# Fitting a nanobody to a bacterial integrase

An arginine sits near the end of a helix, just before the chain turns through a histidine and a glycine. It marks our site on the target, an integrase from a Hyphomicrobiales bacterium, possibly just one domain of it. Every structure and outcome we discuss is a computer prediction of the interface, with no experiment behind it.

Here is the target: MTKGEAEKAIRQLCHQWRRAEGYSHTPVTDLNFSAFYDWLARNHGAKLEFKTTSDVRYNVQTWFDREFRRP

And here is the starting nanobody: QVQLQESGGGLVQPGGSLRLSCAASGSVSINGVAGWYRQAPGKQREPVAISLRLGGTDYAEPVKGRFTISRDNAQNKVYLQMNSLKPEDTAVYYCWLFLREEEKTSWGQGTQVTVSS

The predicted pose of the binder on its target:
Amino acid sequence: MTKGEAEKAIRQLCHQWRRAEGYSHTPVTDLNFSAFYDWLARNHGAKLEFKTTSDVRYNVQTWFDREFRRP
Amino acid sequence: QVQLQESGGGLVQPGGSLRLSCAASGSVSINGVAGWYRQAPGKQREPVAISLRLGGTDYAEPVKGRFTISRDNAQNKVYLQMNSLKPEDTAVYYCWLFLREEEKTSWGQGTQVTVSS
């Protein structure tokens, strides 16, 4: 899949993860990116198979932080 | 039906090294995201390493710089090279593979690693 397709899917999956793992009431500053990334790899691993000149994990963290408006 | 089979566990002294192997069988190749988990006695399973099909890797902080995940597509295997082992690394190690067509993860049965002085 393209990087742009992955971004759209992964940003939506952030909210699915938050609900599925019981973090709906967890402050966004306390959401654990490493927990999300592991969940994404195990449950939606195809979304991580995009080409990038940078690090895949770094891109996903950037999208995660943007989606939850984190610094 | 994909079956995963770990090997290479054992007893090792602190500072030692082990190489774990995970062989995938059946008609399906390791064409997807793969990784390793571990579970120490009395603890929850925790992630260790992730390997993407296109070459990206990720490691849990306690193992960064000491462990290396790799894959051999020709032999249909995933490896975990473990160096500078510590007693804290003692656990059952499980490999896993995300099956793209089924959109689910297959797990191995685990291999014991014991690091003891």

We number each chain sequentially, without an antibody scheme. Our arginine is target R42, touched by binder Y37, W96, T105 and W107, and by F98. Mutations are always in the binder, and each round is compared with the reference, the best design so far.

## 1. Position 58

We begin in CDR2, with D to E at position 58. The aspartate lies against target Y37 and forms a salt bridge with target R57. The mutation is predicted to be very damaging. No reliable binding pose emerges; perhaps the longer acid fits poorly here.

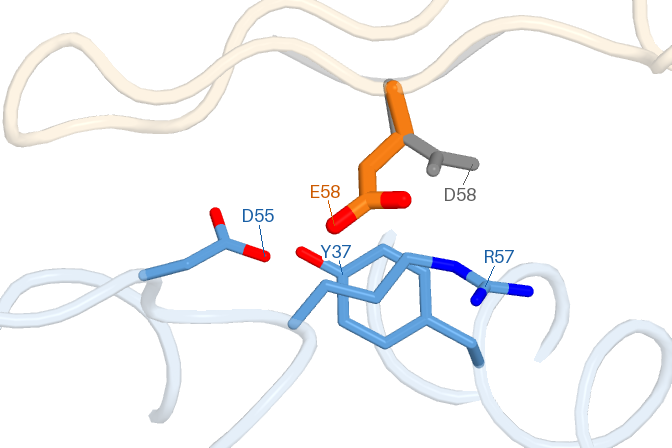
D to E at 58, overlaid on the earlier pose near target Y37, D55 and R57, with old side chains gray, new ones orange and target residues blue. Throughout, dashed lines are the polar contacts of just the one model drawn; some don't hold up in repeat predictions, and the text doesn't count them.

## 2. Positions 96 and 98

In CDR3, we try W to V at position 96 and F to S at position 98. The tryptophan covers target A41 and R42; the phenylalanine spans target R42 through A46. Predicted affinity decreases sharply. The complex becomes uncertain, plausibly because losing both rings removes so much packing surface.

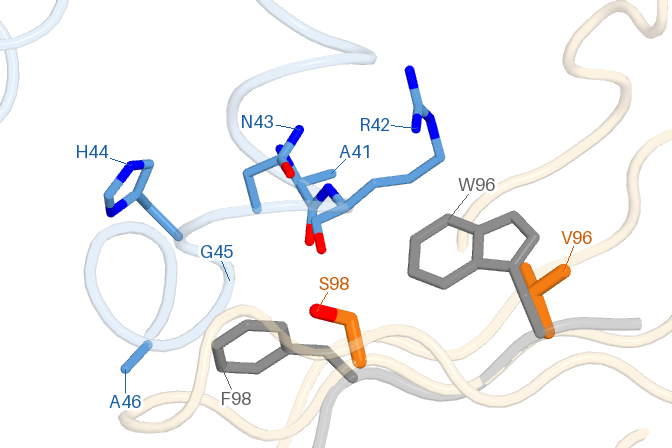
W to V at 96 and F to S at 98, overlaid on the earlier pose near target A41 through A46.

## 3. Positions 33, 52 and 98

Now we combine V to K at position 33, L to I at position 52 and F to W at position 98. CDR1's valine touches target A41 and G45, CDR2's leucine touches target L48 and V56, and F98 covers the turn. This ranks far lower. Without a dependable pose, we cannot apportion blame.

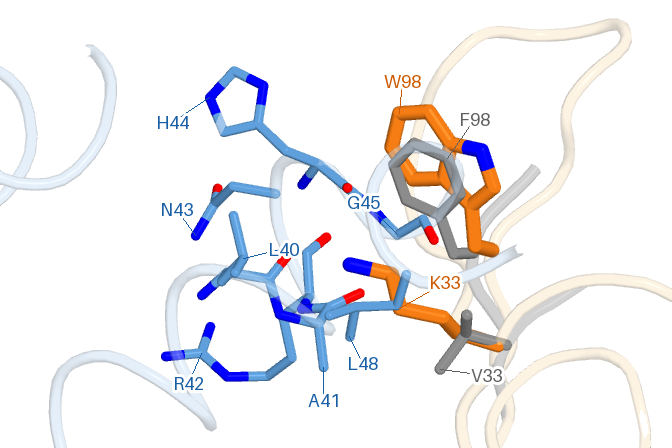
V to K at 33 and F to W at 98, overlaid on the earlier pose near target A41 through G45.

## 4. Position 98

Take F to I at position 98, replacing the ring along target R42 through A46. The change is predicted to be neutral, and the reference stands. Isoleucine reaches only target R42 and N43, and binder D58 stops packing against target R57. Hydrophobic contact with the helix end may be enough.

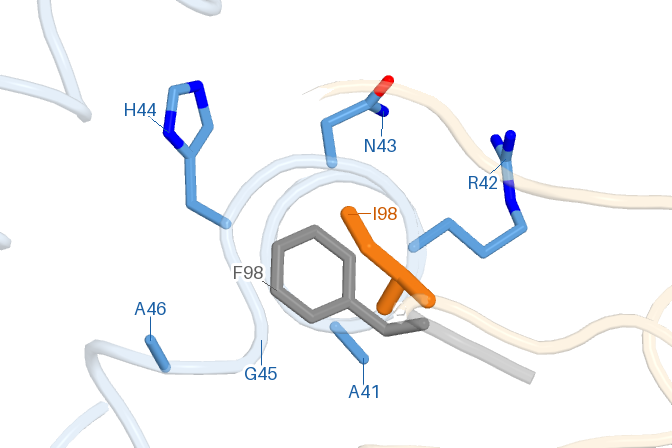
F to I at 98, beside target A41 through A46.

## 5. Position 58

Next comes D to A at position 58, where the acid meets target Y37 and R57. Predicted affinity increases, and this becomes the reference. Alanine retains only the contact with target Y37. The salt bridge may not have repaid the cost of stripping water from a charged group.

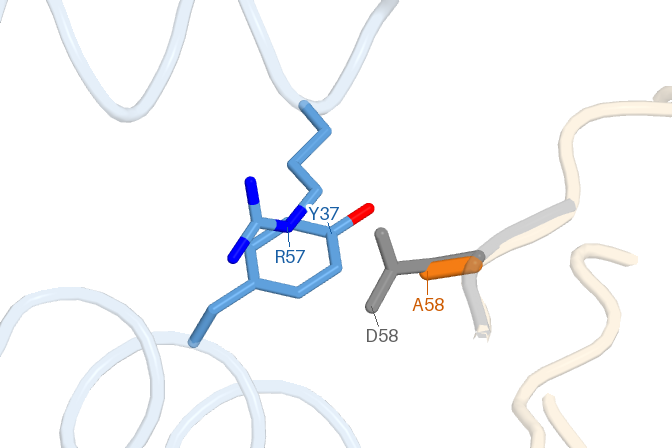
D to A at 58, beside target Y37 and R57.

## 6. Positions 50 and 98

We pair I to L at position 50, in CDR2, with F to Y at position 98. The isoleucine rests on target Y37 and A41, the phenylalanine on target R42 through A46. The pair is predicted to be harmful. Tyrosine preserves the ring's contacts, while leucine loses target A41, a possible but unisolated cause.

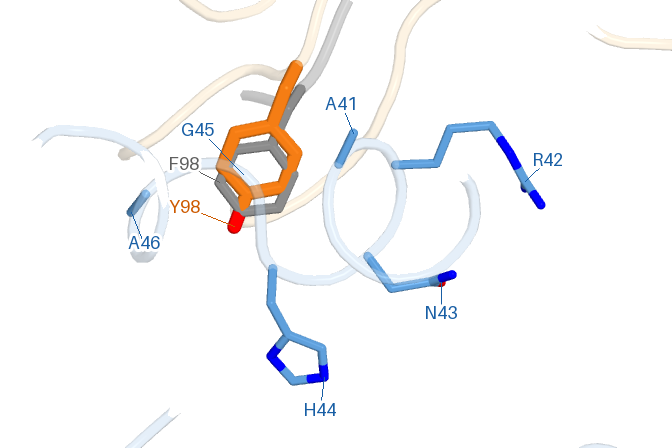
F to Y at 98, beside target A41 through A46.

## 7. Positions 58 and 98

Consider A to D at position 58, against target Y37, with F to W at position 98, along the turn. The variant ranks much lower. The salt bridge to target R57 returns and binder R53 gains contact with target E49, but tryptophan misses target R42 and H44. Undoing round 5 probably contributes, and so may the larger ring.

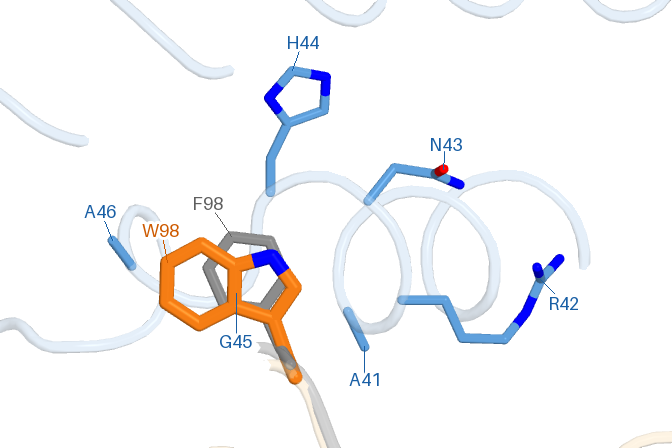
F to W at 98, beside target A41 through A46.

## 8. Positions 32, 33 and 98

Here we make G to R at position 32, V to N at position 33 and F to Y at position 98. The glycine grazes target E49, the valine touches target A41 and G45, and the phenylalanine spans the turn. Together they are predicted to be advantageous, and all three enter the reference.

Binder R32 finds no lasting partner, but N33 hydrogen-bonds to the backbone of target A41, and Y98 to that of target G45. Binder I50, R100 and T105 also gain packing. Satisfying exposed backbone groups may explain the gain, though no single mutation can claim it.

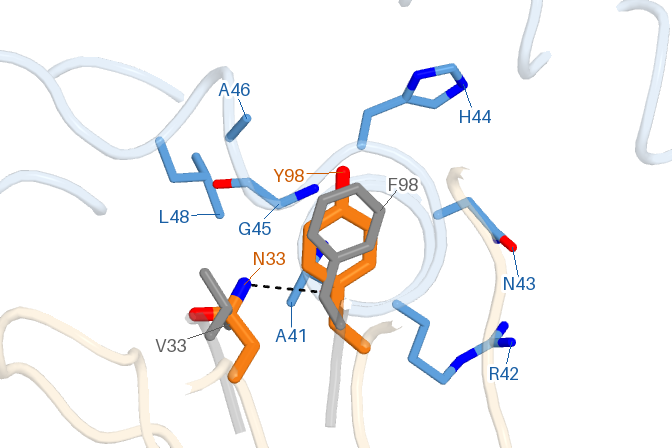
V to N at 33 and F to Y at 98, beside target A41 through A46.

## 9. Positions 58 and 100

We try A to L at position 58 and R to L at position 100. The alanine touches target Y37; the CDR3 arginine touches target A46 and pairs with target E49. The result is predicted to be strongly deleterious. L58 reaches target F33, S34, Y37 and R57, but L100 forfeits the salt bridge, and binder I50 and T105 lose contacts. Crowding, lost charge pairing or both could be responsible.

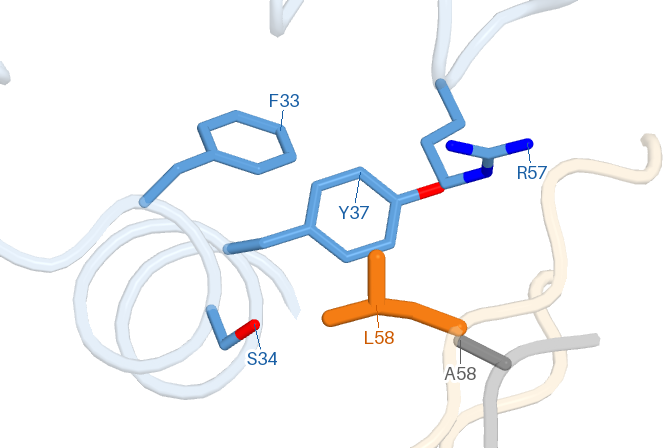
A to L at 58, beside target F33, S34, Y37 and R57.

## 10. Position 54

In CDR2, L to F at position 54 changes a residue resting on target E49. Predicted affinity decreases. Phenylalanine keeps that contact, but binder L52 leaves target L48, suggesting that the ring nudges the loop.

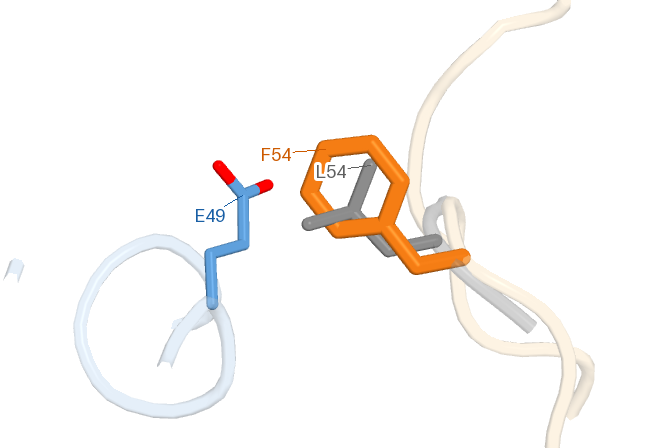
L to F at 54, beside target E49.

## 11. Position 33

What about N to R at position 33, which hydrogen-bonds to target A41's backbone? It is predicted to be highly damaging. No convincing pose remains. Valine and asparagine both fit here, so arginine may be too long, or its charge unwelcome.

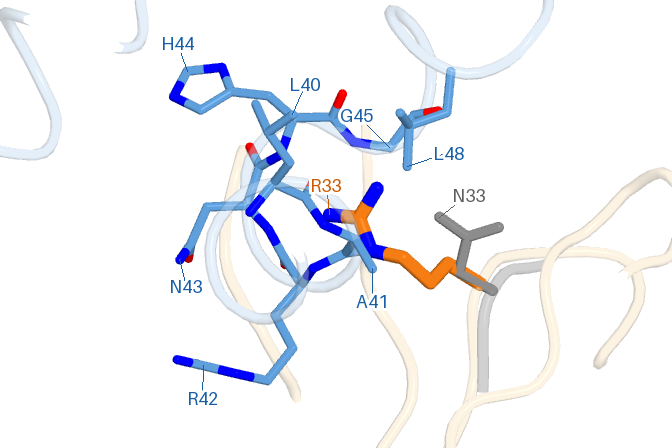
N to R at 33, overlaid on the earlier pose near target L40 through G45.

## 12. Position 98

Now we make Y to H at position 98, where tyrosine covers target R42 through G45 and bonds to the glycine's backbone. This ranks lower. Histidine keeps those contacts and adds a hydrogen bond to target R42's backbone, while binder L52 loses target L48. The contacts offer no clear explanation.

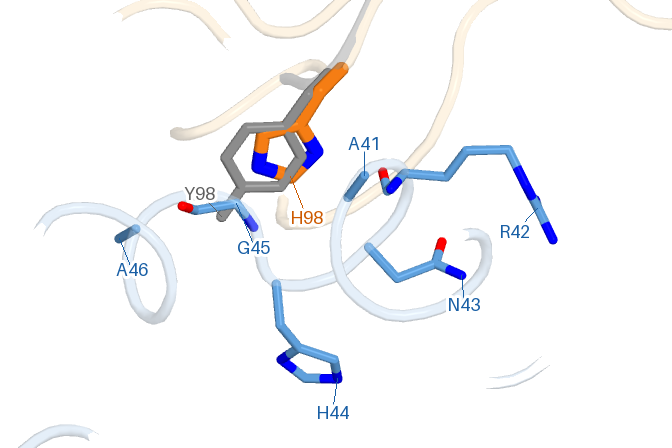
Y to H at 98, beside target A41 through A46.

## 13. Positions 53, 58 and 98

We combine R to K at position 53, A to G at position 58 and Y to F at position 98. These residues respectively pair with target E49, touch target Y37 and bond to target G45. Predicted affinity decreases steeply. The pose is unresolved; several modest losses may be adding up.

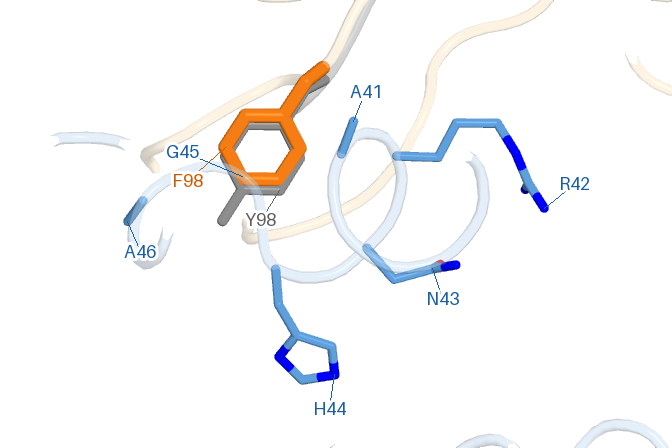
Y to F at 98, beside target A41 through A46.

## 14. Positions 54 and 98

Next are L to K at position 54, against target E49, and Y to K at position 98, along the turn. They are predicted to be severely harmful. We get no trustworthy complex, perhaps because flexible, charged lysines replace two packing surfaces.

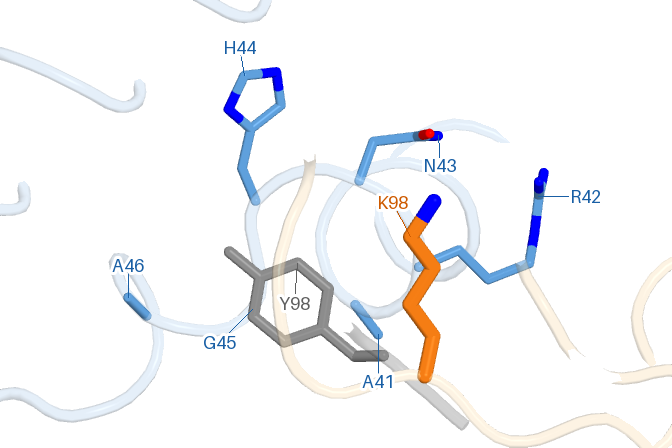
Y to K at 98, beside target A41 through A46.

## 15. Positions 101 and 104

In CDR3, we make E to G at position 101 and K to R at position 104. The glutamate has no persistent target contact, and the lysine only brushes target R42 and N43. The pair is predicted to be beneficial and joins the reference.

Neither new residue touches more than before. However, binder Y98 gains a hydrogen bond to target A46's backbone, and binder T105 gains one to target N43. The effect may be indirect, through the loop's shape.

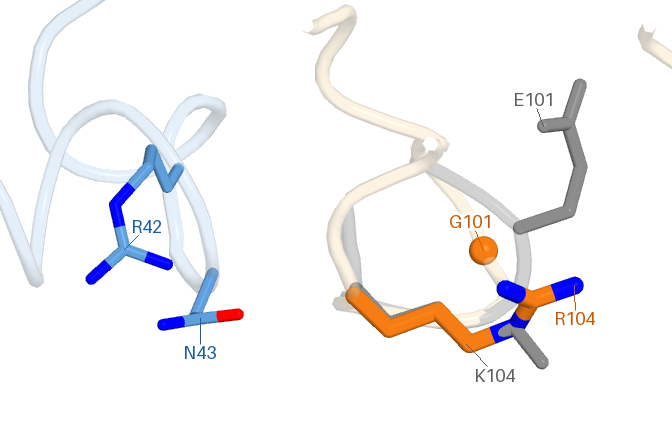
E to G at 101 and K to R at 104, with target R42 and N43.

## 16. Positions 52, 54 and 98

Take L to E at position 52, L to V at position 54 and Y to W at position 98. L52 now skims target Y37, A41, L48 and V56; L54 rests on target E49; Y98 bonds to target G45 and A46. The trio ranks far lower. No pose is credible, and an acid facing that hydrophobic patch is one suspect among three.

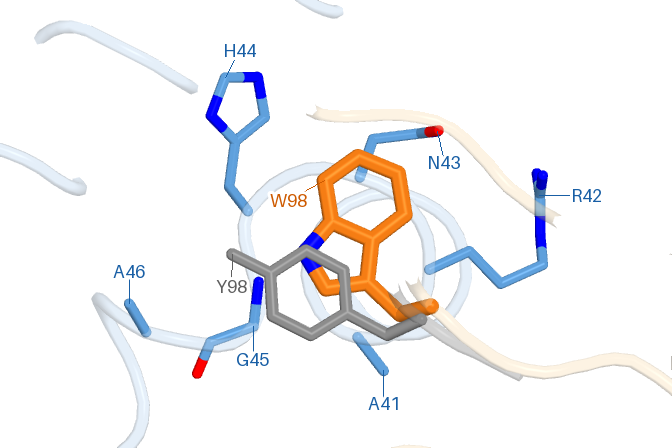
Y to W at 98, overlaid on the earlier pose near target A41 through A46.

## 17. Positions 96 and 100

We try W to E at position 96, over target A41 and R42, and R to Y at position 100, which touches target A46 and pairs with target E49. This is predicted to be very deleterious. The binder finds no definite placement, plausibly from losing both a large ring and a salt bridge.

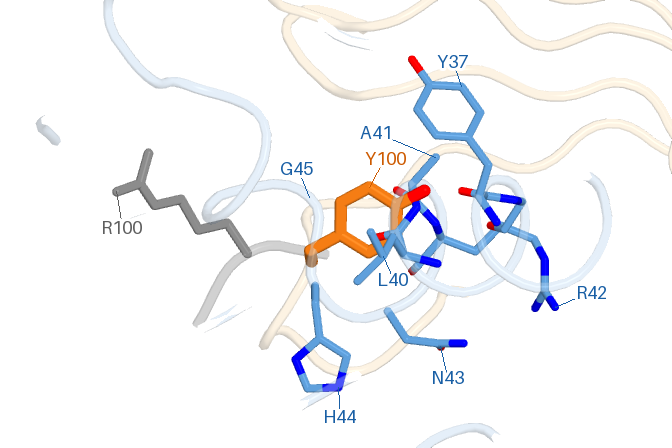
R to Y at 100, overlaid on the earlier pose with target Y37, D38 and L40 through G45.

## 18. Position 98

Here is Y to W at position 98 alone, replacing the residue bonded to the backbone of target G45 and A46. Predicted affinity decreases greatly. Tryptophan still packs there but makes neither bond. Binder R100 leaves target A46, and binder T105 loses hydrogen bonds to target R42 and N43. The bulkier ring probably displaces its neighbors.

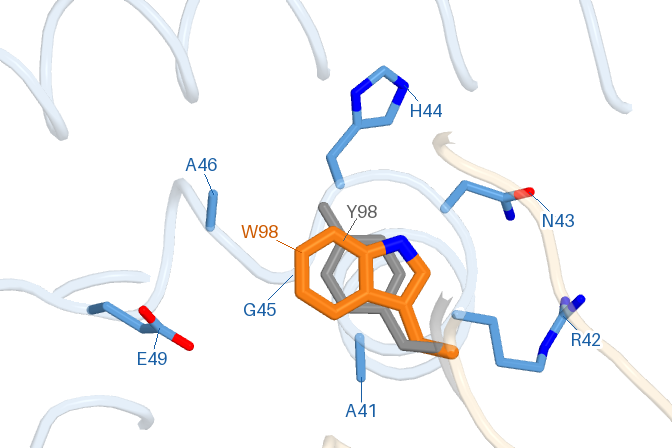
Y to W at 98, beside target A41 through A46 and E49.

## What this target wants

The best design comes from round 15 and carries the mutations of rounds 5, 8 and 15. It ranks far higher than the start, with a confidently modelled interface.

Its sequence is: QVQLQESGGGLVQPGGSLRLSCAASGSVSINRNAGWYRQAPGKQREPVAISLRLGGTAYAEPVKGRFTISRDNAQNKVYLQMNSLKPEDTAVYYCWLYLRGEERTSWGQGTQVTVSS

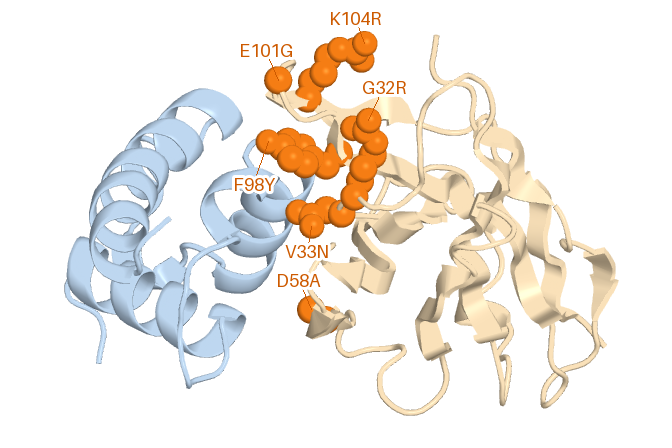
The final complex, with the target pale blue, the binder pale orange and side chains that differ from the start as orange spheres.

The predictions favor surrounding target R42 with binder Y37, W96, Y98, T105 and W107, combining aromatic packing with hydrogen bonds. Binder P47 and I50 pack along the same target helix. At the turn, they favor backbone bonds from a compact N33 and from Y98, although isoleucine can stand in for phenylalanine at 98 in the starting design. Around target E49, the favored design keeps arginines at binder positions 53 and 100 and leucine at 54, though those arginines are never tested alone. Position 58 does best with a small, uncharged alanine.

Avoid glutamate at 58, arginine at 33, phenylalanine at 54, and histidine or especially tryptophan at 98. Be wary, too, of replacing W96, since both variants that lose it, each with a second mutation, rank far lower.